# Mutating a helical minibinder against a BLUF domain

The surface this binder covers has two parts: one face of a helix, where hydrophobic and polar side chains mix, and a neighbouring loop near the end of the chain. It belongs to a BLUF domain-containing protein from an unclassified Polynucleobacter.

Target sequence: MALQTTHPSSGPVGDTELVSLSYVSELKQPLETLELMQLVDLAIARNISLNITGVLSCEGNRFCQIIEGPAAAIETLWSSIKNDQRHYNIFTLGTKKIKQRAFANWSMRLIDSKKMATFNPKLKNGD

Starting binder, 63 residues: MEETIEEVKKKLQEYINAYEAIKKAMNKNDDEESDKELQKKKFDVTDKIYEYYKKLKKALAKQ

This is the structural model for those sequences.
Amino acid sequence: MALQTTHPSSGPVGDTELVSLSYVSELKQPLETLELMQLVDLAIARNISLNITGVLSCEGNRFCQIIEGPAAAIETLWSSIKNDQRHYNIFTLGTKKIKQRAFANWSMRLIDSKKMATFNPKLKNGD
Amino acid sequence: MEETIEEVKKKLQEYINAYEAIKKAMNKNDDEESDKELQKKKFDVTDKIYEYYKKLKKALAKQ
Repeated sequence: MALQTTHPSSGPVGDTELVSLSYVSELKQPLETLELMQLVDLAIARNISLNITGVLSCEGNRFCQIIEGPAAAIETLWSSIKNDQRHYNIFTLGTKKIKQRAFANWSMRLIDSKKMATFNPKLKNGD
Repeated sequence: MEETIEEVKKKLQEYINAYEAIKKAMNKNDDEESDKELQKKKFDVTDKIYEYYKKLKKALAKQ
């Protein structure tokens, strides 16, 4: 049976739509500060290539990110995040359409948990 | 003049120690004005940690 190739459901809507995705998770092991900085460095490079911006916090084993970008890129990155073996209990706090980036100057920036909660109050409860 | 690996490691550790000290001070502090000052210092120290982490990574790659 031939695959249907005439359904362009992945059309320009995903490429032009700007979205924000937030999630919380638990690391299997705490990250030392240098390991956390290595993680941030790798995320910066990845996010530049995907036109993604965002912030993260890591306090103890609790890991949170808010990421912004084209819907298709965010969906692809989210799939990769869900498959990352370094964390578990991964819950998205929501994906929403946005008109303008909140973190346009940062491909990724480490912030503390208190600052993270100012962008999404639900992230404070996950602290 | 380029910093040695030893100098970079020392600076990096000093900023990590400062970061941890700021975290400890924020946990004890209930004053909103002082907490905002500590948050700014923590934010700035994080930039220094990242700066020296990148320097160390580059220096080790040249070995």

Every structure and outcome here is computed, and no claim about binding has been checked by experiment.

At the start, the binder's first helix rests L12 and I16 against the target's L34. Its second helix sets I49, Y50 and Y53 along the target helix, around M37 and D41, while F43, T46 and D47 meet the target loop around R109. Each design mutates the best sequence so far, called the parent sequence, and is compared with it.

## E to G at position 14 and T to E at position 46

This variant is predicted to be a stronger binder than the parent sequence. Position 14, on the first helix, has no stable target contact with either residue. On the second helix, T46 lies against the target's L110, whereas E46 reaches M37 and forms a salt bridge with R109. The binder's Y19 also meets M37, though D35 loses its bridge to the target's K114.

The new charge pair is a plausible cause, but this design cannot separate the mutations. Both are carried forward.

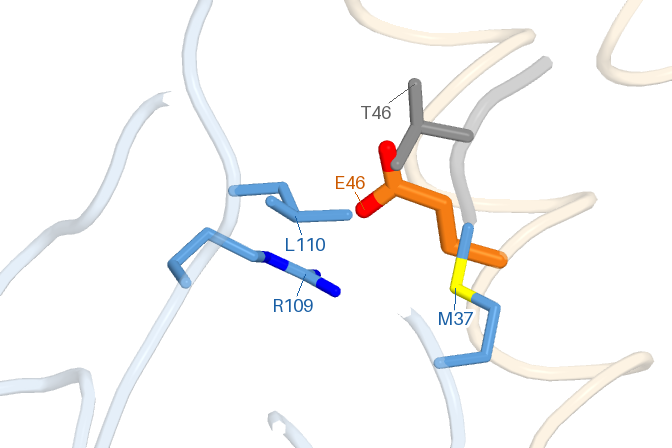
T to E at position 46, with the old side chain in gray, the new one in orange and the target's M37, R109 and L110 in blue. Throughout, dashed lines are the polar contacts of just the one model drawn; a bond that most other predictions lack is treated as absent in the text.

## D to E at position 47

This change seems to hurt predicted binding. The binder's D47 forms a salt bridge with the target's R109, but E47 hardly reaches it. The charge is the same, so the extra methylene probably puts the carboxylate out of position. D47 stays.

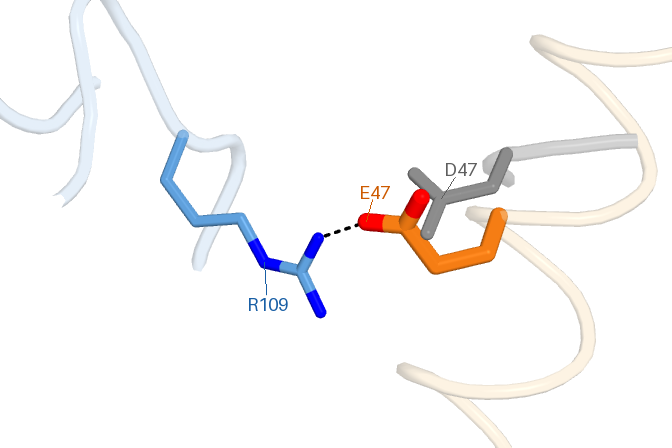
D to E at position 47, beside the target's R109.

## I to A at position 49

Carrying alanine here, the binder is expected to attach far less firmly. I49, on the second helix, presses against the target's M37, and the variant has no reliable docked structure. A lone methyl group likely leaves a hydrophobic gap, so the parent keeps its isoleucine.

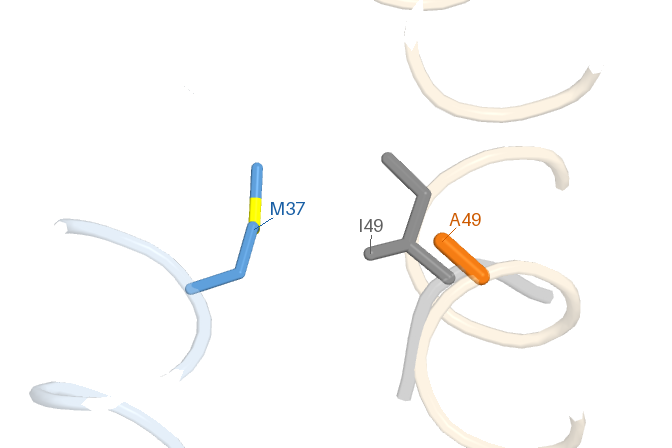
I to A at position 49 near the target's M37, with the variant overlaid on the parent's pose.

## L to W at position 12

For tryptophan at 12, the model expects binding to fall sharply. The binder's L12 sits against the target's L34, and with W12 no convincing complex emerges. The indole may be too bulky for a spot that fits leucine. L12 remains.

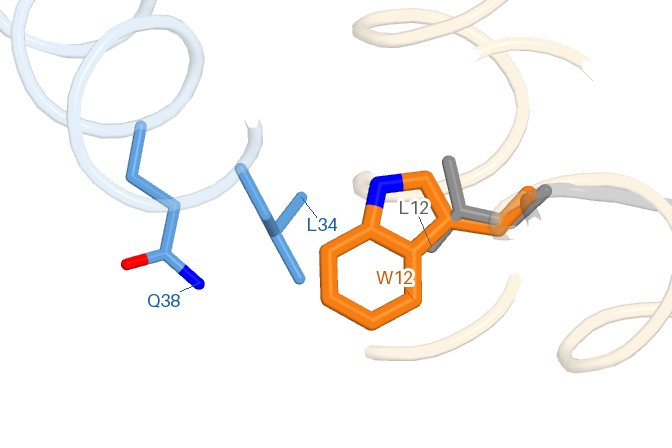
L to W at position 12 near the target's L34 and Q38, overlaid on the parent's pose.

## K to L at position 54

The leucine variant is predicted to be a much weaker binder than the parent sequence. In the parent, K54 on the second helix forms a salt bridge with the target's D41. Leucine offers that carboxylate no charge, which may be why the variant cannot be placed with confidence. It is discarded.

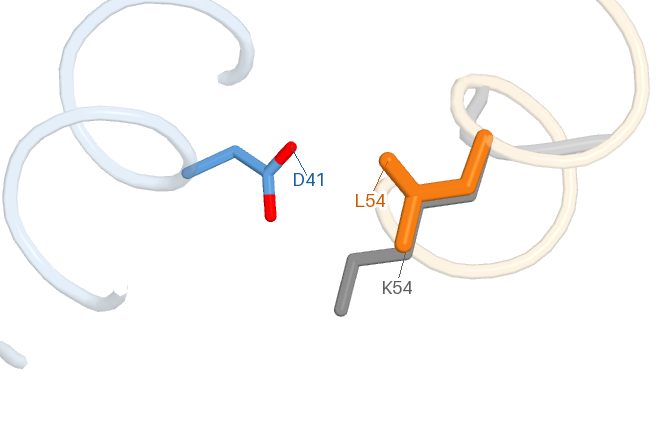
K to L at position 54 near the target's D41, overlaid on the parent's pose.

## F to R at position 43

In the prediction, this change seems to hurt. The binder's F43 nestles against W106 and R109 in the target loop, while R43 puts one positive charge close to another at R109. New salt bridges from the binder's K42 and K57 to the target's D112 and D41 apparently cannot offset the lost packing and likely repulsion. F43 stays.

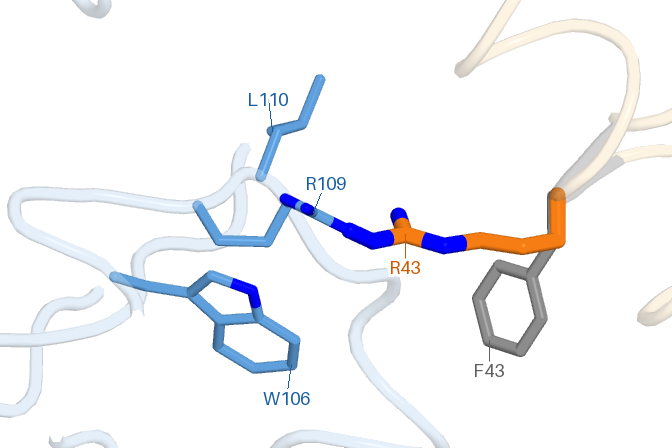
F to R at position 43 near the target's W106, R109 and L110, with the old binder overlaid on the new pose.

## E to S at position 46

With serine at 46, the binder is predicted to attach less firmly. E46 contacts the target's M37 and pairs with R109, whereas the short, neutral serine only grazes R109. The binder's Y19 also leaves the target's T33 and M37, although Y50, Y53 and K57 gain contacts. This single mutation suggests that the glutamate matters in its own right, and E46 is kept.

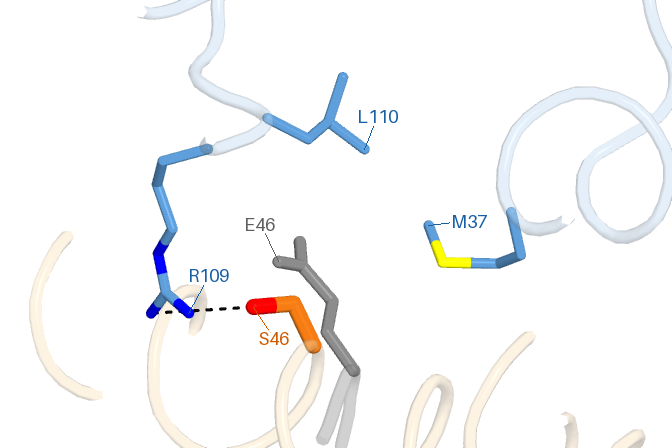
E to S at position 46, with the target's M37, R109 and L110.

## K to M at position 54

For methionine here, the model expects a steep fall in binding. The parent's salt bridge from K54 to the target's D41 is no longer possible, and no dependable pose is found. Methionine is long and flexible like lysine, so the missing charge is the likelier problem. The mutation is dropped.

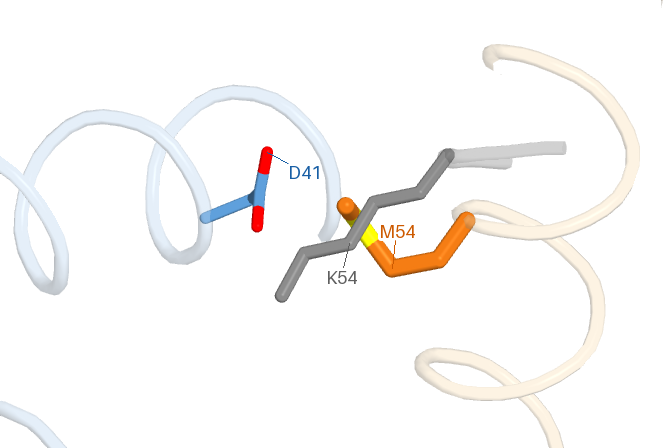
K to M at position 54, beside the target's D41.

## F to W at position 43 and E to H at position 46

This variant is predicted to bind far more weakly than the parent sequence. F43 lies on the target's W106 and R109, and E46 touches M37 and bridges to R109; the double mutant settles into no trustworthy pose. Tryptophan may crowd the loop, and histidine lacks the negative charge. Either or both could be responsible, and neither is kept.

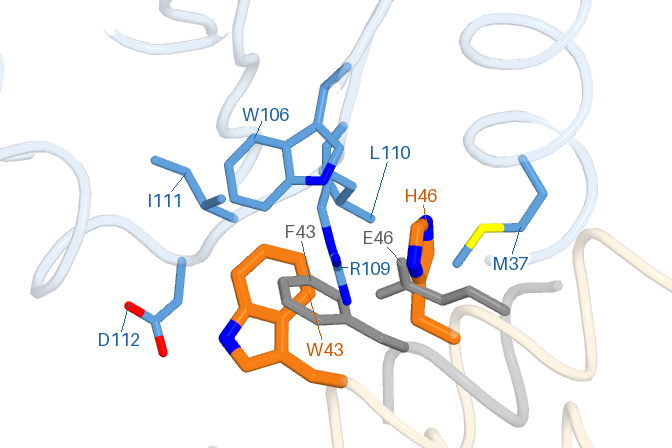
F to W at position 43 and E to H at position 46, with the target's M37, W106 and R109 through D112.

## F to L at position 43

The leucine seems to hurt the modelled binding. Where the binder's F43 contacts both W106 and R109 of the target, L43 just brushes R109, although the binder's K57 gains a bridge to the target's D41. Hydrophobicity alone appears insufficient: a flat aromatic ring probably suits the tryptophan and arginine better. The parent is unchanged.

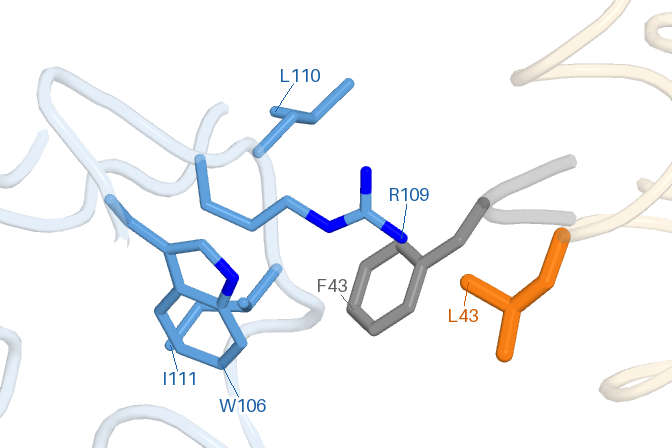
F to L at position 43, with the target's W106, R109, L110 and I111.

## Y to L at position 50

Carrying leucine at 50, the binder is expected to attach more firmly. Y50, on the second helix, covers the target's M37, V40 and D41, and L50 retains M37 and D41. Elsewhere, the binder's Y19 gains the target's L110, F43 gains I111, and K57 bridges to D41. The smaller side chain may let the whole binder seat better. L50 joins the parent sequence.

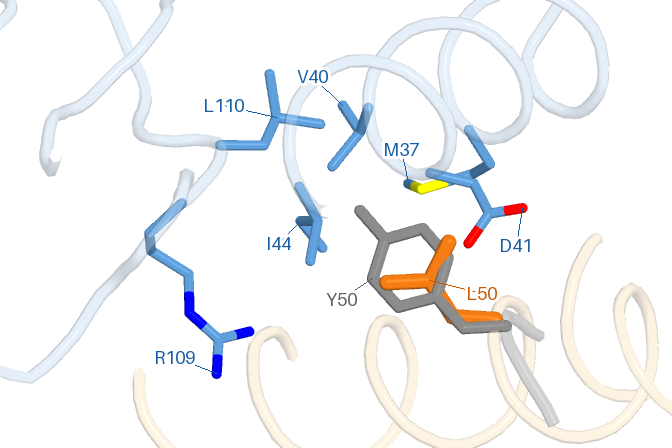
Y to L at position 50, with the target's M37, V40, D41, I44, R109 and L110.

## D to Y at position 47 and Y to T at position 53

For this pair, the model expects binding to drop a long way. D47's salt bridge to the target's R109 disappears, and Y47 finds no lasting contact. Y53 spans the target's Q38 and D41, while the smaller T53 reaches only D41. The binder's F43 and Y19 also lose contacts with the target loop. Both mutations remove interactions, so the loss cannot be assigned to one, and both are discarded.

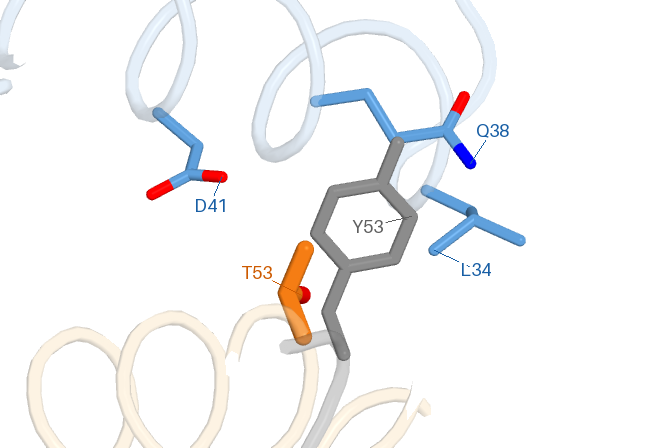
Y to T at position 53, with the target's L34, Q38 and D41.

## K to R at position 54

The arginine variant is predicted to be a stronger binder than the parent sequence. Like K54, R54 forms a salt bridge with the target's D41, but it also packs against that residue. Its broad guanidinium group likely makes a fuller contact, outweighing the loss of the binder's Y19 from the target's M37. R54 is carried forward.

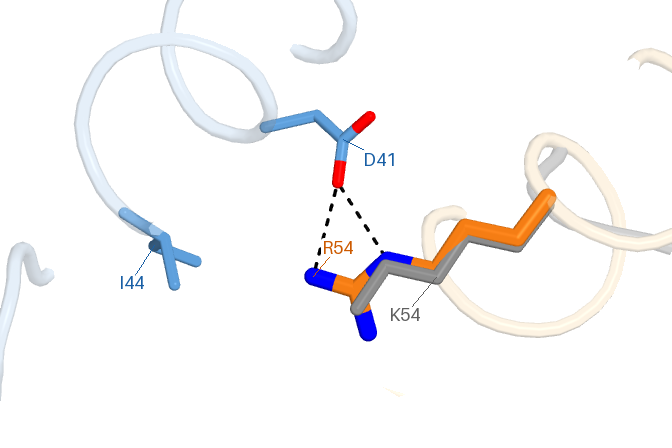
K to R at position 54, with the target's D41 and I44.

## E to D at position 20

This change seems to do little or nothing to predicted binding. On the first helix, E20 and D20 each hydrogen bond to the target's T33. Unlike the salt bridge at position 47, this contact appears to tolerate either length of acid. The parent keeps E20.

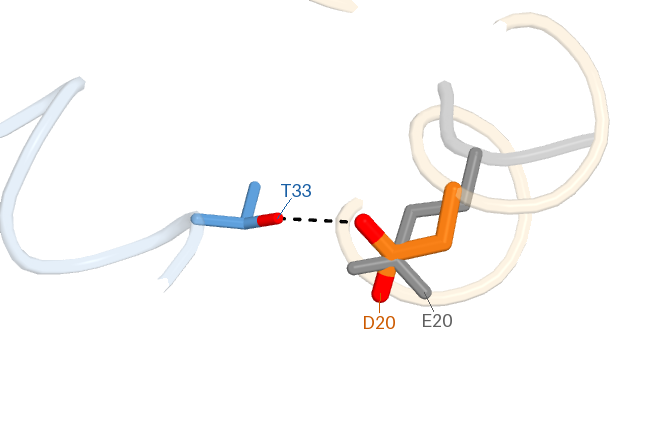
E to D at position 20, beside the target's T33.

## R to N at position 54

With asparagine here, the binder is expected to attach much less firmly. N54 still hydrogen bonds to the target's D41, but R54's salt bridge and packing are gone, and the binder's L12 loses the target's L34. Together with leucine and methionine, this suggests that position 54 needs a positive charge, and that polarity is not enough. R54 stays.

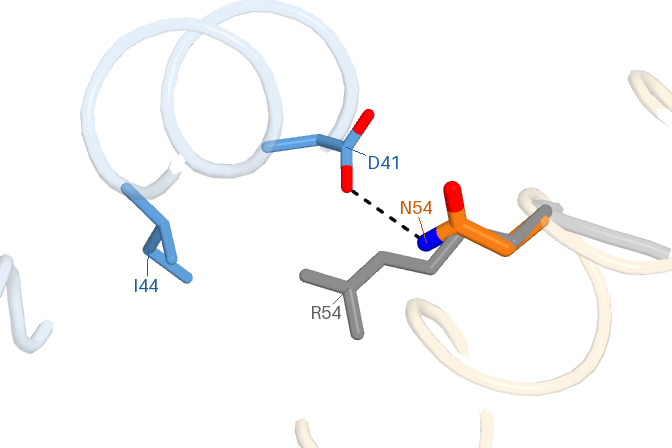
R to N at position 54, with the target's D41 and I44.

## E to R at position 46

For this charge reversal, the model expects binding to fall. In the current parent, E46 touches the target's M37 and L110 and bridges to R109. R46 contacts all three and hydrogen bonds to the L110 backbone, but it brings a like charge to R109. The binder's F43 also comes away from the target's W106 and R109. Extra contacts apparently do not make up for the mismatched charge, so E46 remains.

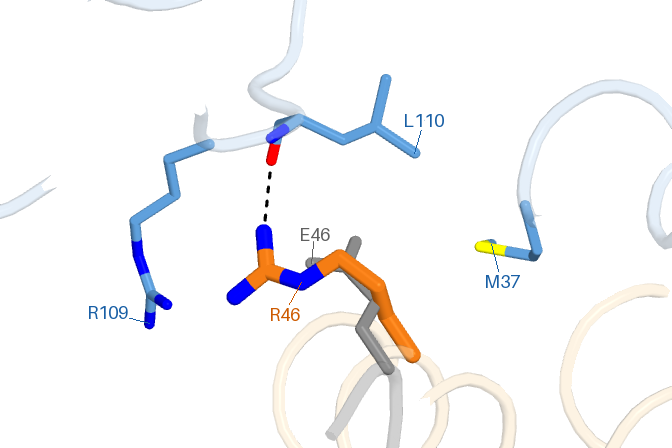
E to R at position 46, with the target's M37, R109 and L110.

## K to M at position 23 and K to E at position 28

This variant is predicted to bind about as well as the parent sequence. Both positions are on the first helix, and neither touches the target consistently before or after mutation, which fits the outcome. The binder's E20 adds packing on the target's T33, and K42 hydrogen bonds to the L110 backbone, without evident benefit. Neither mutation is kept.

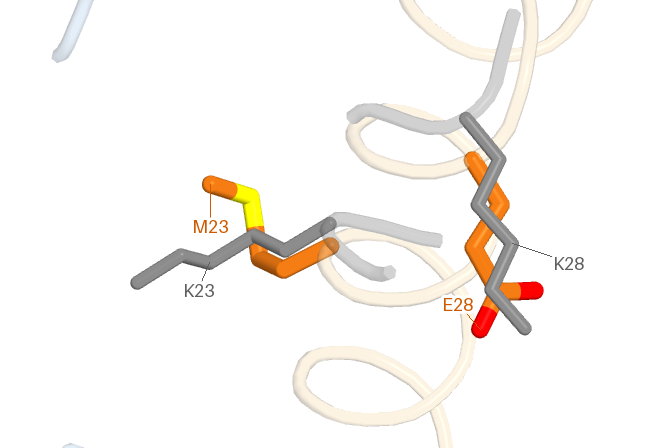
K to M at position 23 and K to E at position 28, with no target residue near enough to draw.

## The final sequence and what the target wants

The best design: MEETIEEVKKKLQGYINAYEAIKKAMNKNDDEESDKELQKKKFDVEDKILEYYRKLKKALAKQ

It carries G14, E46, L50 and R54. Its interface is modelled with confidence, and its predicted binding is far better than the starting binder's.

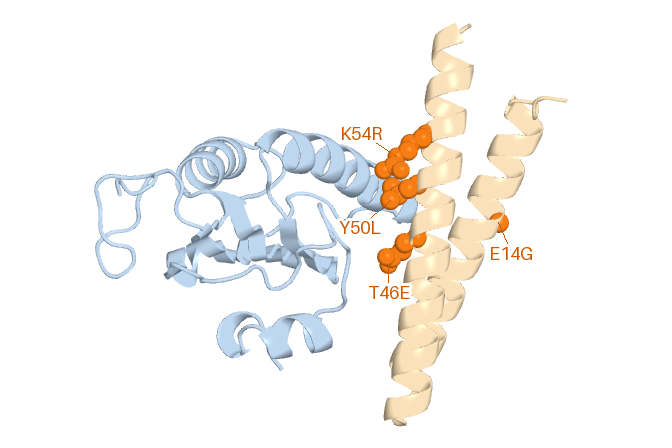
The final complex, with the target in pale blue, the binder in pale orange and the side chains that differ from the start as orange spheres.

The predictions favor a binder that answers two opposite charges on the target. At the loop, R109 is best met by a glutamate at binder position 46 and a shorter aspartate at 47, with phenylalanine at 43 lying against R109 and W106. On the target helix, D41 calls for a positive residue at binder position 54, preferably arginine, with K57 adding another salt bridge.

Around these charges, the predictions favor hydrophobic side chains of the right size: isoleucine at 49 and leucine at 50 against the target's M37, and leucine at 12 against L34. The binder's I16, Y19 and Y53 complete the packing, though none is tested alone. Position 20 accepts either acid, and positions 14, 23 and 28 make no stable contact.

The changes to avoid, by the same predictions, are a positive charge beside the target's R109, a neutral residue at binder position 54, a much smaller side chain at 46 or 49, leucine in place of the ring at 43, and tryptophan at 12.